# Designing a minibinder for SCO1/SenC

The target is SCO1/SenC from Candidatus Venteria ishoeyi.

Target sequence: MRMINKIRTIIVLVTLFLAATAYADNNKETKPAAKTSASPKQADAQEKLQDELESAVLIGADYTPLPAFSLRDHNNQVFDNQRLMGHWSLLFFGYTHCPDVCPTELYRLNTLLETMTQQKAASLPEVVFISLDSKRDKPASLKKYTAYYHPDFVGITGEQSAIDALAHYFEVLYERVYYEGSRLVTLENDEPLPADKAKTYLINHSAWLYVINPKGKLHAVFPSPHEEDVWLSDLLRLIHSK

Starting binder sequence: METVIRIKVVKFKGRIFLVLLMQNKDFSRSYSIPVEKVIETYEEDGKRYIKFLFKGKEYELSADDYTIEEL

Computed backbone of the complex, before any changes:
């Protein structure tokens, strides 16, 4: 009970402090001029953009390349680094046997795209669902799964080692787990599942949303938790700021 | 309902996050805390602790002992 309250208190404080960063002005100091004498103009513009974002965290310079990768989309076509070029992309890591988080986030992403369409946004981002679970998630099953949420969503899968390398670049946290009675068991590395768990295991994973710019580079992230209205306003700011 | 937390330090392009993974049999979710600094990690009696600086204040969490009650 007490430790649960500490965690909830920290989450609430983080949310309150993020929202209150614009509020804390009672300690305005008369000495800020001492540190502004050498600030670059580009650093000022990036700092101003970050201050306008409610949830998105700018990653900074556009010269942080993704590793070379080659996967398969839900039509079993090659999906590699070239498929990210020329448009904005939203990447989300999950798996089709996810009982709650993936359905919830994919539904919210559908709502985001529909709202952007109704507002006649100049361009829509491509939503890419990246499977963490190549053993169960094949191109045909991904096609059925993603189409349920939005006809233009793209699902990708492939060799697990290639998925793992891409997930590592994005710092995606994931682990296979299953229940033994009421006890949660975590699998280490590629430890084999017990035979009776091969179809029912879960993947505990982080649920960040990754924003890729038209040059195929990681531009920003949306840490969890996510809110649809914040996604829309922040994403429009990112796209228009260039 | 039983909720398990794991806490990981994620260093991402000069930013530091504590990522709290929560799971029960019905769902998993994560919360991310943008922290200024990880002060220390240590192990005591088989439990792991992380101390961090957030908005000028020190906090301490233990991932190995946390269970979060589901909403």
């Amino acid at each position: 009970m007490r430790m649960i309250n500490k965690i909830r208190t920290i989450i609430v404080l983080v949310t309150l402090f993020l929202a209150a960063t614009a509020y804390a002005d009672n300690n305005k100091e008369t000495k800020p001029a001492a540190k502004t004498s050498a600030s670059p103009k580009q650093a000022d513009a990036q700092e101003k953009l970050q201050d306008e974002l409610e949830s998105a965290v700018l990653i900074g310079a556009d010269y942080t390349p993704l590793p070379a990768f080659s996967l398969r989309d839900h039509n079993n076509q090659v999906f590699d680094n070239q498929r990210l070029m020329g448009h904005w992309s939203l990447l989300f890591f999950g798996y089709t046997h996810c009982p709650d988080v993936c359905p919830t986030e994919l539904y919210r992403l559908n709502t985001l795209l529909e709202t952007m369409t109704q507002q006649k946004a100049a361009s829509l981002p491509e939503v890419v669902f990246i499977s963490l679970d190549s053993k169960r998630d094949k191109p045909a099953s991904l096609k059925k799964y993603t189409a349920y949420y939005h006809p233009d969503f793209v699902g990708i899968t492939g060799e697990q080692s290639a998925i793992d390398a891409l997930a590592h670049y994005f710092e995606v946290l994931y682990e296979r787990v299953y229940y033994e009675g009421s006890r949660l068991v975590t699998l280490e590395n590629d430890e084999p599942l017990p035979a009776d768990k091969a179809k029912t295991y879960l993947i505990n994973h982080s649920a960040w949303l990754y924003v890729i710019n038209p040059k195929g580079k990681l531009h920003a992230v949306f840490p969890s938790p996510h809110e649809e209205d914040v996604w829309l306003s922040d994403l429009l700011r990112l796209i228009h700021s260039k | 309902m039983e909720t398990v937390i794991r806490i990981k330090v994620v260093k991402f392009k000069g930013r530091i996050f504590l990522v709290l993974l929560m799971q029960n049999k019905d769902f998993s979710r994560s919360y991310s805390i943008p922290v200024e600094k990880v002060i220390e990690t240590y192990e005591e009696d088989g439990k792991r602790y992380i101390k961090f600086l957030f908005k000028g204040k020190e906090y301490e969490l233990s991932a190995d002992d946390y269970t979060i009650e589901e909403l």

All structures and binding outcomes here are computed predictions, and none has been measured.

## The first strand

The first design makes the edit K8F in the binder's first strand, where Lys8 rests against the target's Leu173. Is binding predicted to be tighter, looser or the same?

Result: Tighter, and K8F is carried forward. Phe8 still meets Leu173, and an aromatic ring probably suits that hydrophobic neighbor better than a charged lysine. The binder also shifts, giving up a few nonpolar contacts while its Glu2 gains backbone hydrogen bonds to the target's Tyr179 and Ser182.

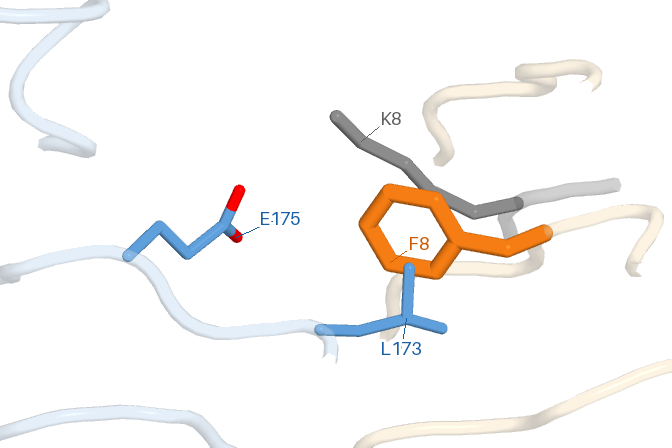
K8F beside Leu173 and Glu175, with the old side chain gray, the new one orange and target residues blue. In every panel, a dashed line is a polar contact in that particular model; only those that persist from model to model count as bonds in the text.

## Loops and central strands

A63L enlarges a binder loop residue, Ala63, that has no steady contact with the target. Is it expected to make the binder stickier?

Result: No, likely less sticky, so the K8F design remains the best so far. The variant cannot be placed reliably on the target, leaving no contacts to explain the loss.

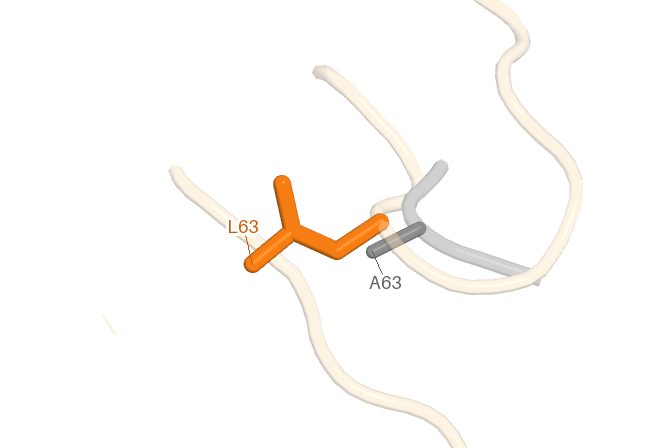
A63L overlaid on the earlier pose, with no target residue close enough to draw.

The next design pairs R6S with F17Y. The binder's Arg6 forms a salt bridge with the target's Glu175, while Phe17, on the second strand, lies against the target's Trp208 and Pro223. Does this variant gain or lose predicted affinity?

Result: It loses predicted affinity, and both edits are dropped. Ser6 makes a hydrogen bond in place of the salt bridge, Tyr17 keeps Trp208 but leaves Pro223, and the shifted binder loses its Glu2 backbone bonds. Either the missing charge or the added hydroxyl on the ring could be responsible.

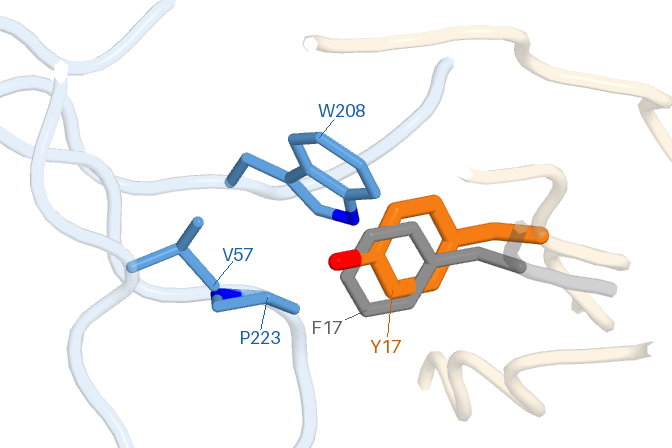
F17Y with the target's Val57, Trp208 and Pro223.

V35E puts a negative charge on a binder loop, where Val35 makes no lasting target contact. Is the predicted binder better, worse or equivalent?

Result: Far worse, so Val35 stays. No dependable bound structure emerges. Valine may help hold the binder's own fold together, but the contacts offer no explanation.

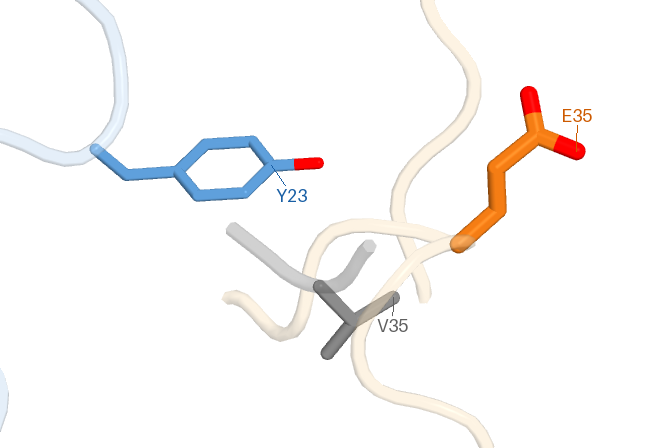
V35E overlaid on the earlier pose, near the target's Tyr23.

S32T and D65E come together. On the binder's third strand, Ser32 hydrogen-bonds to the target's Trp208 and Ser224, while the binder's loop residue Asp65 only grazes the target's Met3. Is modelled binding tighter, looser or the same?

Result: About the same, and neither edit is kept. Thr32 preserves those bonds and touches the target's Pro223, which the binder's Phe17 lets go. Glu65 remains at the fringe. Both edits conserve the original chemistry, which may be why so little changes.

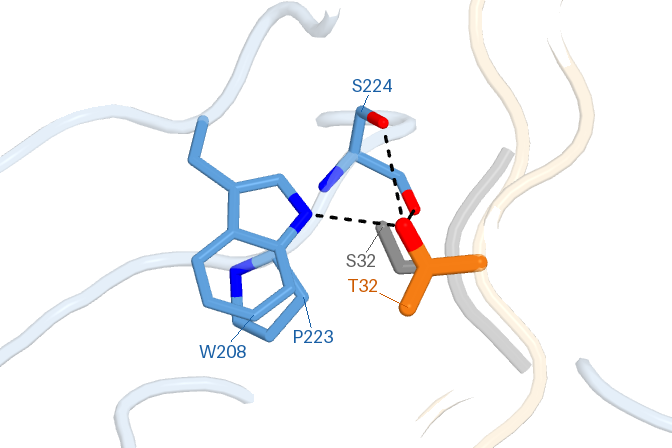
S32T with the target's Trp208, Pro223 and Ser224.

## Around the target's Pro32 and Val57

R15F changes the binder's second strand. Arg15 hydrogen-bonds to the target's Gln50 and Asn27 backbone and leans on its Val57. Is the edit expected to make the binder stickier?

Result: Yes, likely stickier, and R15F joins K8F in the best design so far. Phe15 settles among the target's Pro32, Ala33, Ala34, Val57 and Ile59. This nonpolar patch seems to reward a ring more than the old hydrogen bonds were worth. The pose shifts too, bringing the binder's Ile7 onto the target's Leu13 and the binder's Phe12 onto the target's Phe170.

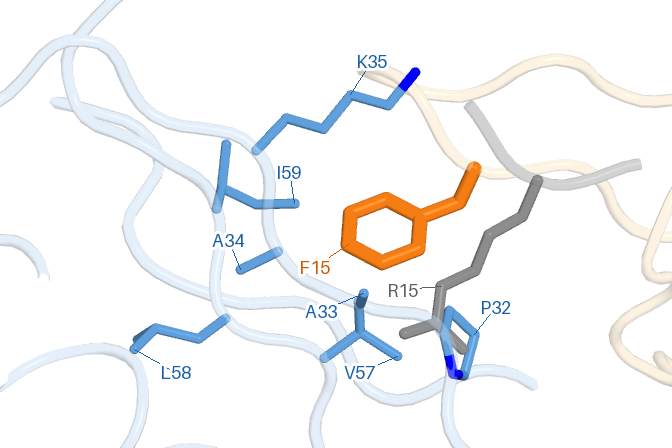
R15F with target residues including Pro32, Ala33, Ala34, Val57 and Ile59.

P34L replaces Pro34, on the binder's third strand, which sits against the target's Pro32. Does predicted affinity rise or fall?

Result: Neither; it is about unchanged, and the edit is set aside. Leu34 only brushes the target's Thr30, Lys31 and Pro32, so its extra bulk apparently adds little packing.

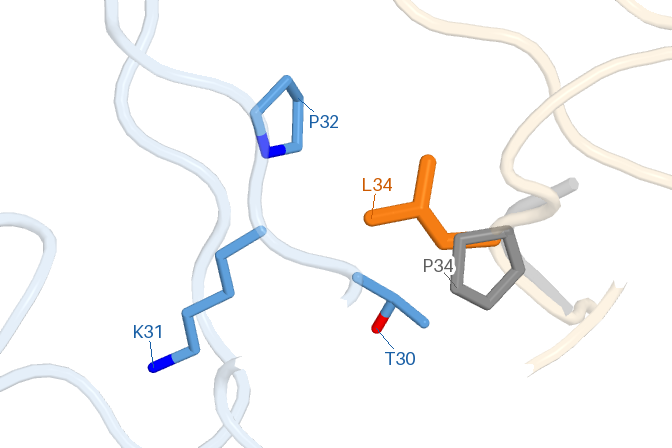
P34L with the target's Thr30, Lys31 and Pro32.

## The fourth strand

E36D shortens the binder's Glu36, which has no regular partner on the target. Is the predicted binder better, worse or equivalent?

Result: Equivalent, so Glu36 stays. Asp36 finds no partner either, and keeping the same charge presumably disturbs little.

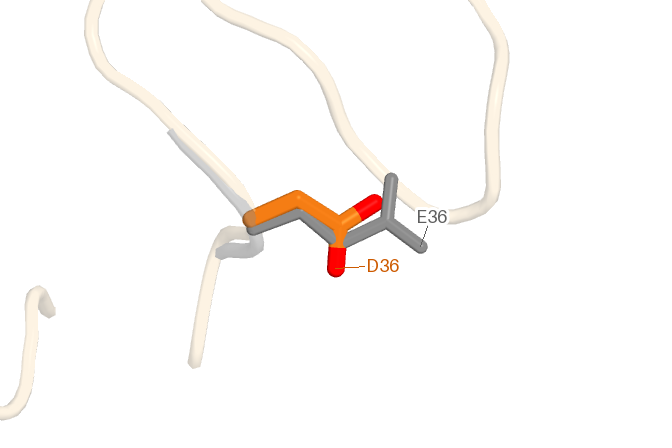
E36D, with no target residue near enough to show.

E44K reverses the charge of the binder's Glu44, also out of steady contact with the target. What is the verdict on predicted binding: tighter, looser or the same?

Result: About the same, and the edit is not kept. Lys44 does not engage the target, so it is probably too distant for its charge to matter.

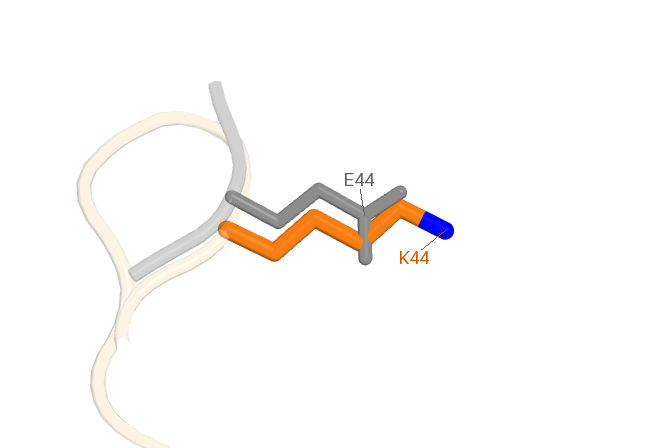
E44K, with no target residue within drawing range.

## The third strand and nearby loops

The next design combines P34L and A63L. In the best design so far, Pro34 touches the target's Pro32, and Ala63 has no stable target contact. Is the pair expected to make the binder stickier?

Result: Yes, likely stickier, and both edits are carried forward. Leu34 now packs against the target's Lys31 and Pro32, although Leu63 still has no steady partner. The binder's Val19 and Tyr66 gain contacts with the target's Trp208 and Leu13, respectively, while a little packing is lost elsewhere.

P34L alone is neutral, and A63L alone hurts an earlier design that lacks Phe15. The benefit therefore seems to depend on context, perhaps through a subtle change in how the binder seats itself.

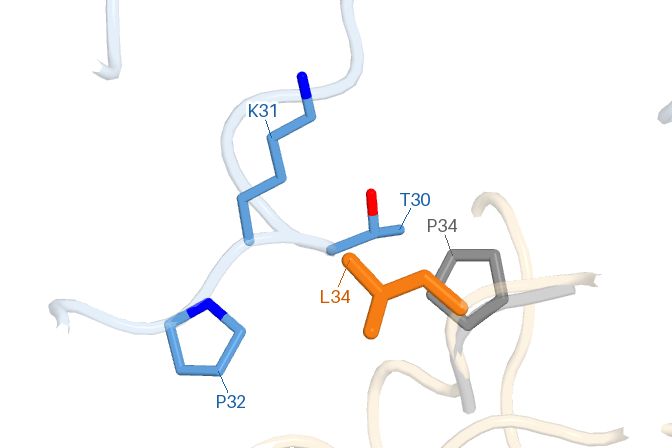
P34L in the paired design, with the target's Thr30, Lys31 and Pro32.

## The second strand at position 15

F15D puts a short acidic side chain where the binder's Phe15 contacts the target's Pro32, Val57 and Ile59. Does the variant gain or lose predicted affinity?

Result: It loses a great deal of predicted affinity, and Phe15 stays. The variant has no trustworthy bound pose. Aspartate likely gives up the ring's packing and places a charge against a nonpolar patch, consistent with phenylalanine also outperforming arginine here.

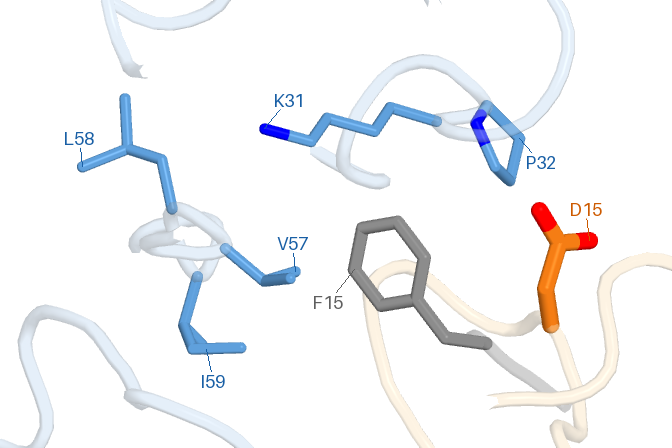
F15D overlaid on the earlier pose, with the target's Lys31, Pro32, Val57, Leu58 and Ile59.

## The target loop around Asp100

S28D alters the binder's third strand, where Ser28 hydrogen-bonds to the backbone of the target's Val101. Is the modelled binder better, worse or equivalent?

Result: Equivalent, so Ser28 is retained. Asp28 bonds to the backbone of the target's Asp100 and Val101 and packs against its Pro99 and Val101. The cost of bringing two acidic residues together may cancel the added contacts.

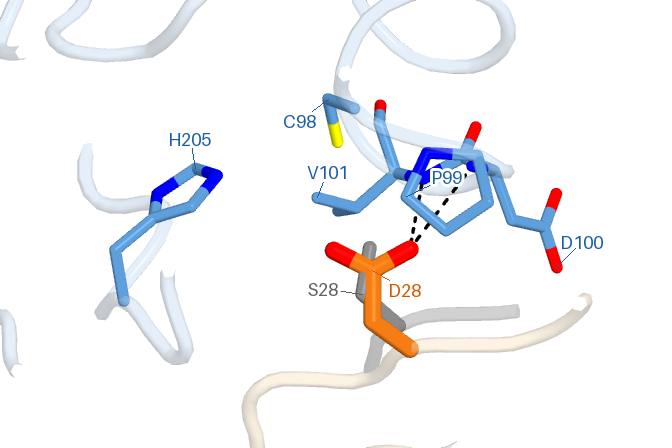
S28D with the target's Cys98, Pro99, Asp100, Val101 and His205.

F27L swaps the neighboring binder ring, which rests on the target's Asp100, for leucine. Is this expected to make the binder stickier?

Result: No, likely unchanged, and Phe27 stays. Leu27 only skims the target's Pro99 and Asp100, suggesting that the ring's contact with a charged residue contributes little.

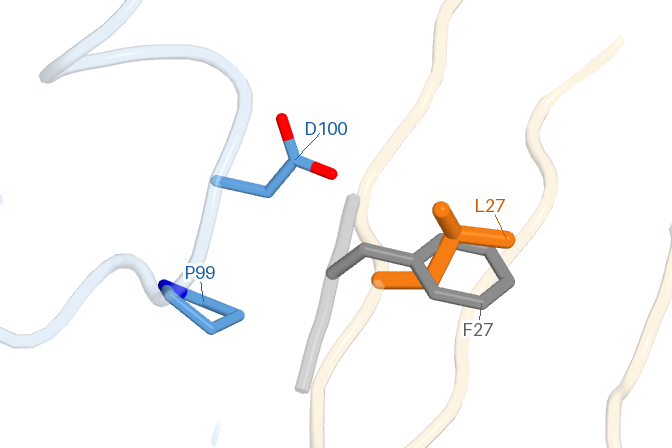
F27L with the target's Pro99 and Asp100.

R29I places a branched hydrophobic residue on the same strand, where the binder's Arg29 forms a salt bridge with the target's Asp100. Is affinity predicted to rise or fall?

Result: It is predicted to fall, so Arg29 is kept. Ile29 has no steady target contact, and the binder shifts, losing contacts that its Met1 and Glu2 make around the target's Ser182 and Arg183. The salt bridge probably helps anchor the whole pose.

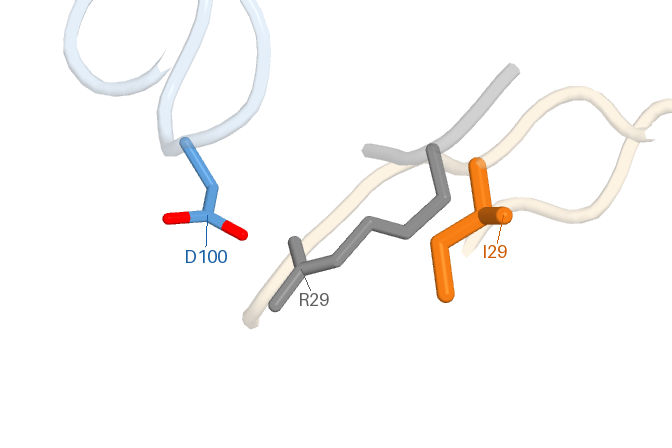
R29I with the target's Asp100.

S28G removes the binder side chain that hydrogen-bonds to the target's Val101 backbone. Is computed binding tighter, looser or the same?

Result: About the same, and the edit is left behind. Gly28 makes only glancing contact with the target loop, while the binder's Arg29 adds packing against the target's Asp100. With serine, aspartate and glycine faring alike, this hydrogen bond looks dispensable.

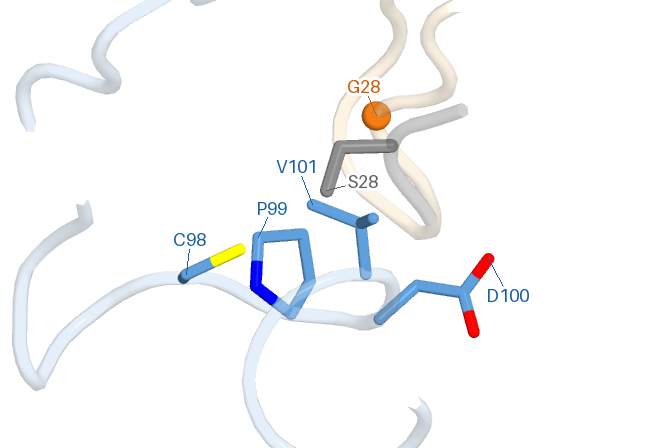
S28G with the target's Cys98, Pro99, Asp100 and Val101.

## The rim of the interface

N24H changes the binder's second strand, where Asn24 lightly touches the target's Pro99, Tyr179, Leu184 and Leu202. Is the predicted binder better, worse or equivalent?

Result: Equivalent, so Asn24 remains. His24 grazes the same residues except Leu184, and neither side chain appears to engage them enough to matter.

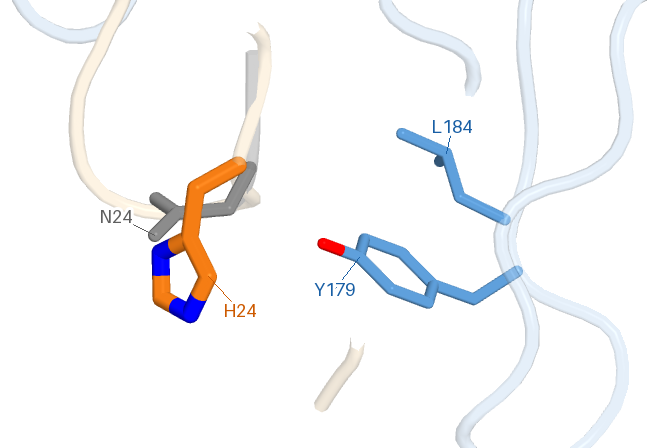
N24H with the target's Tyr179 and Leu184.

S62Y adds a large ring to the binder's sixth strand, where Ser62 just reaches the target's Thr9. Should we expect a stickier binder?

Result: No, predicted binding is about unchanged, and Ser62 stays. Tyr62 brushes the target's Asn5 and Arg8, and the binder's Leu61 picks up the target's Val12. The ring probably remains too exposed to help.

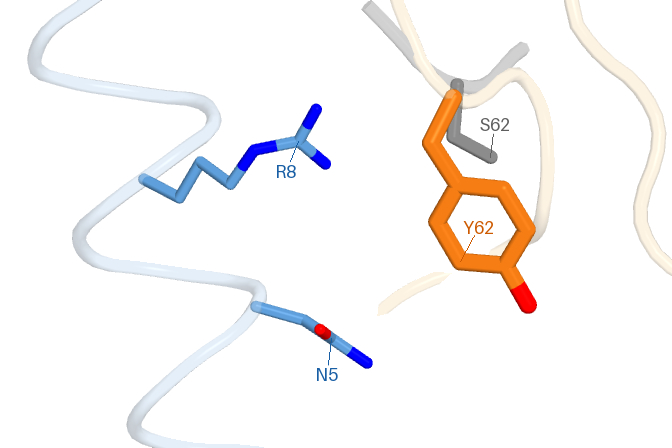
S62Y with the target's Asn5 and Arg8.

## The whole interface

The best design overall carries K8F, R15F, P34L and A63L. It is predicted to bind far better than the starting design, with a confidently modelled interface.

Final binder sequence: METVIRIFVVKFKGFIFLVLLMQNKDFSRSYSILVEKVIETYEEDGKRYIKFLFKGKEYELSLDDYTIEEL

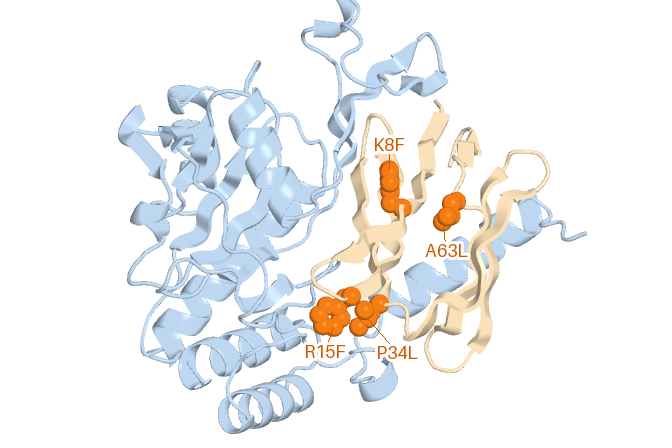
The final complex, with the target pale blue, the binder pale orange and side chains that differ from the start as orange spheres.

The predictions favor a binder that covers this target's nonpolar patches with hydrophobic side chains. The clearest cases are phenylalanine at binder position 8, against the target's Leu173, and at position 15, against the target's Pro32, Val57 and Ile59. Leucines at binder positions 34 and 63 are favored as a pair. The binder's Phe12 also occupies a broad, largely hydrophobic site that includes the target's Phe170, Trp208 and Tyr210, though no edit tests it.

Among polar contacts, the predictions favor arginine at binder position 29, opposite the target's Asp100. Serine or threonine at binder position 32 maintains hydrogen bonds to the target's Trp208 and Ser224. The binder's Arg6 and Phe17 are best retained, since changing them together lowers predicted affinity.

Binder positions 24, 27, 28, 36, 44, 62 and 65 tolerate the edits tried, without a predicted gain. The changes to avoid are a charge at position 15, glutamate in place of the binder's Val35, and giving up the salt bridge at position 29.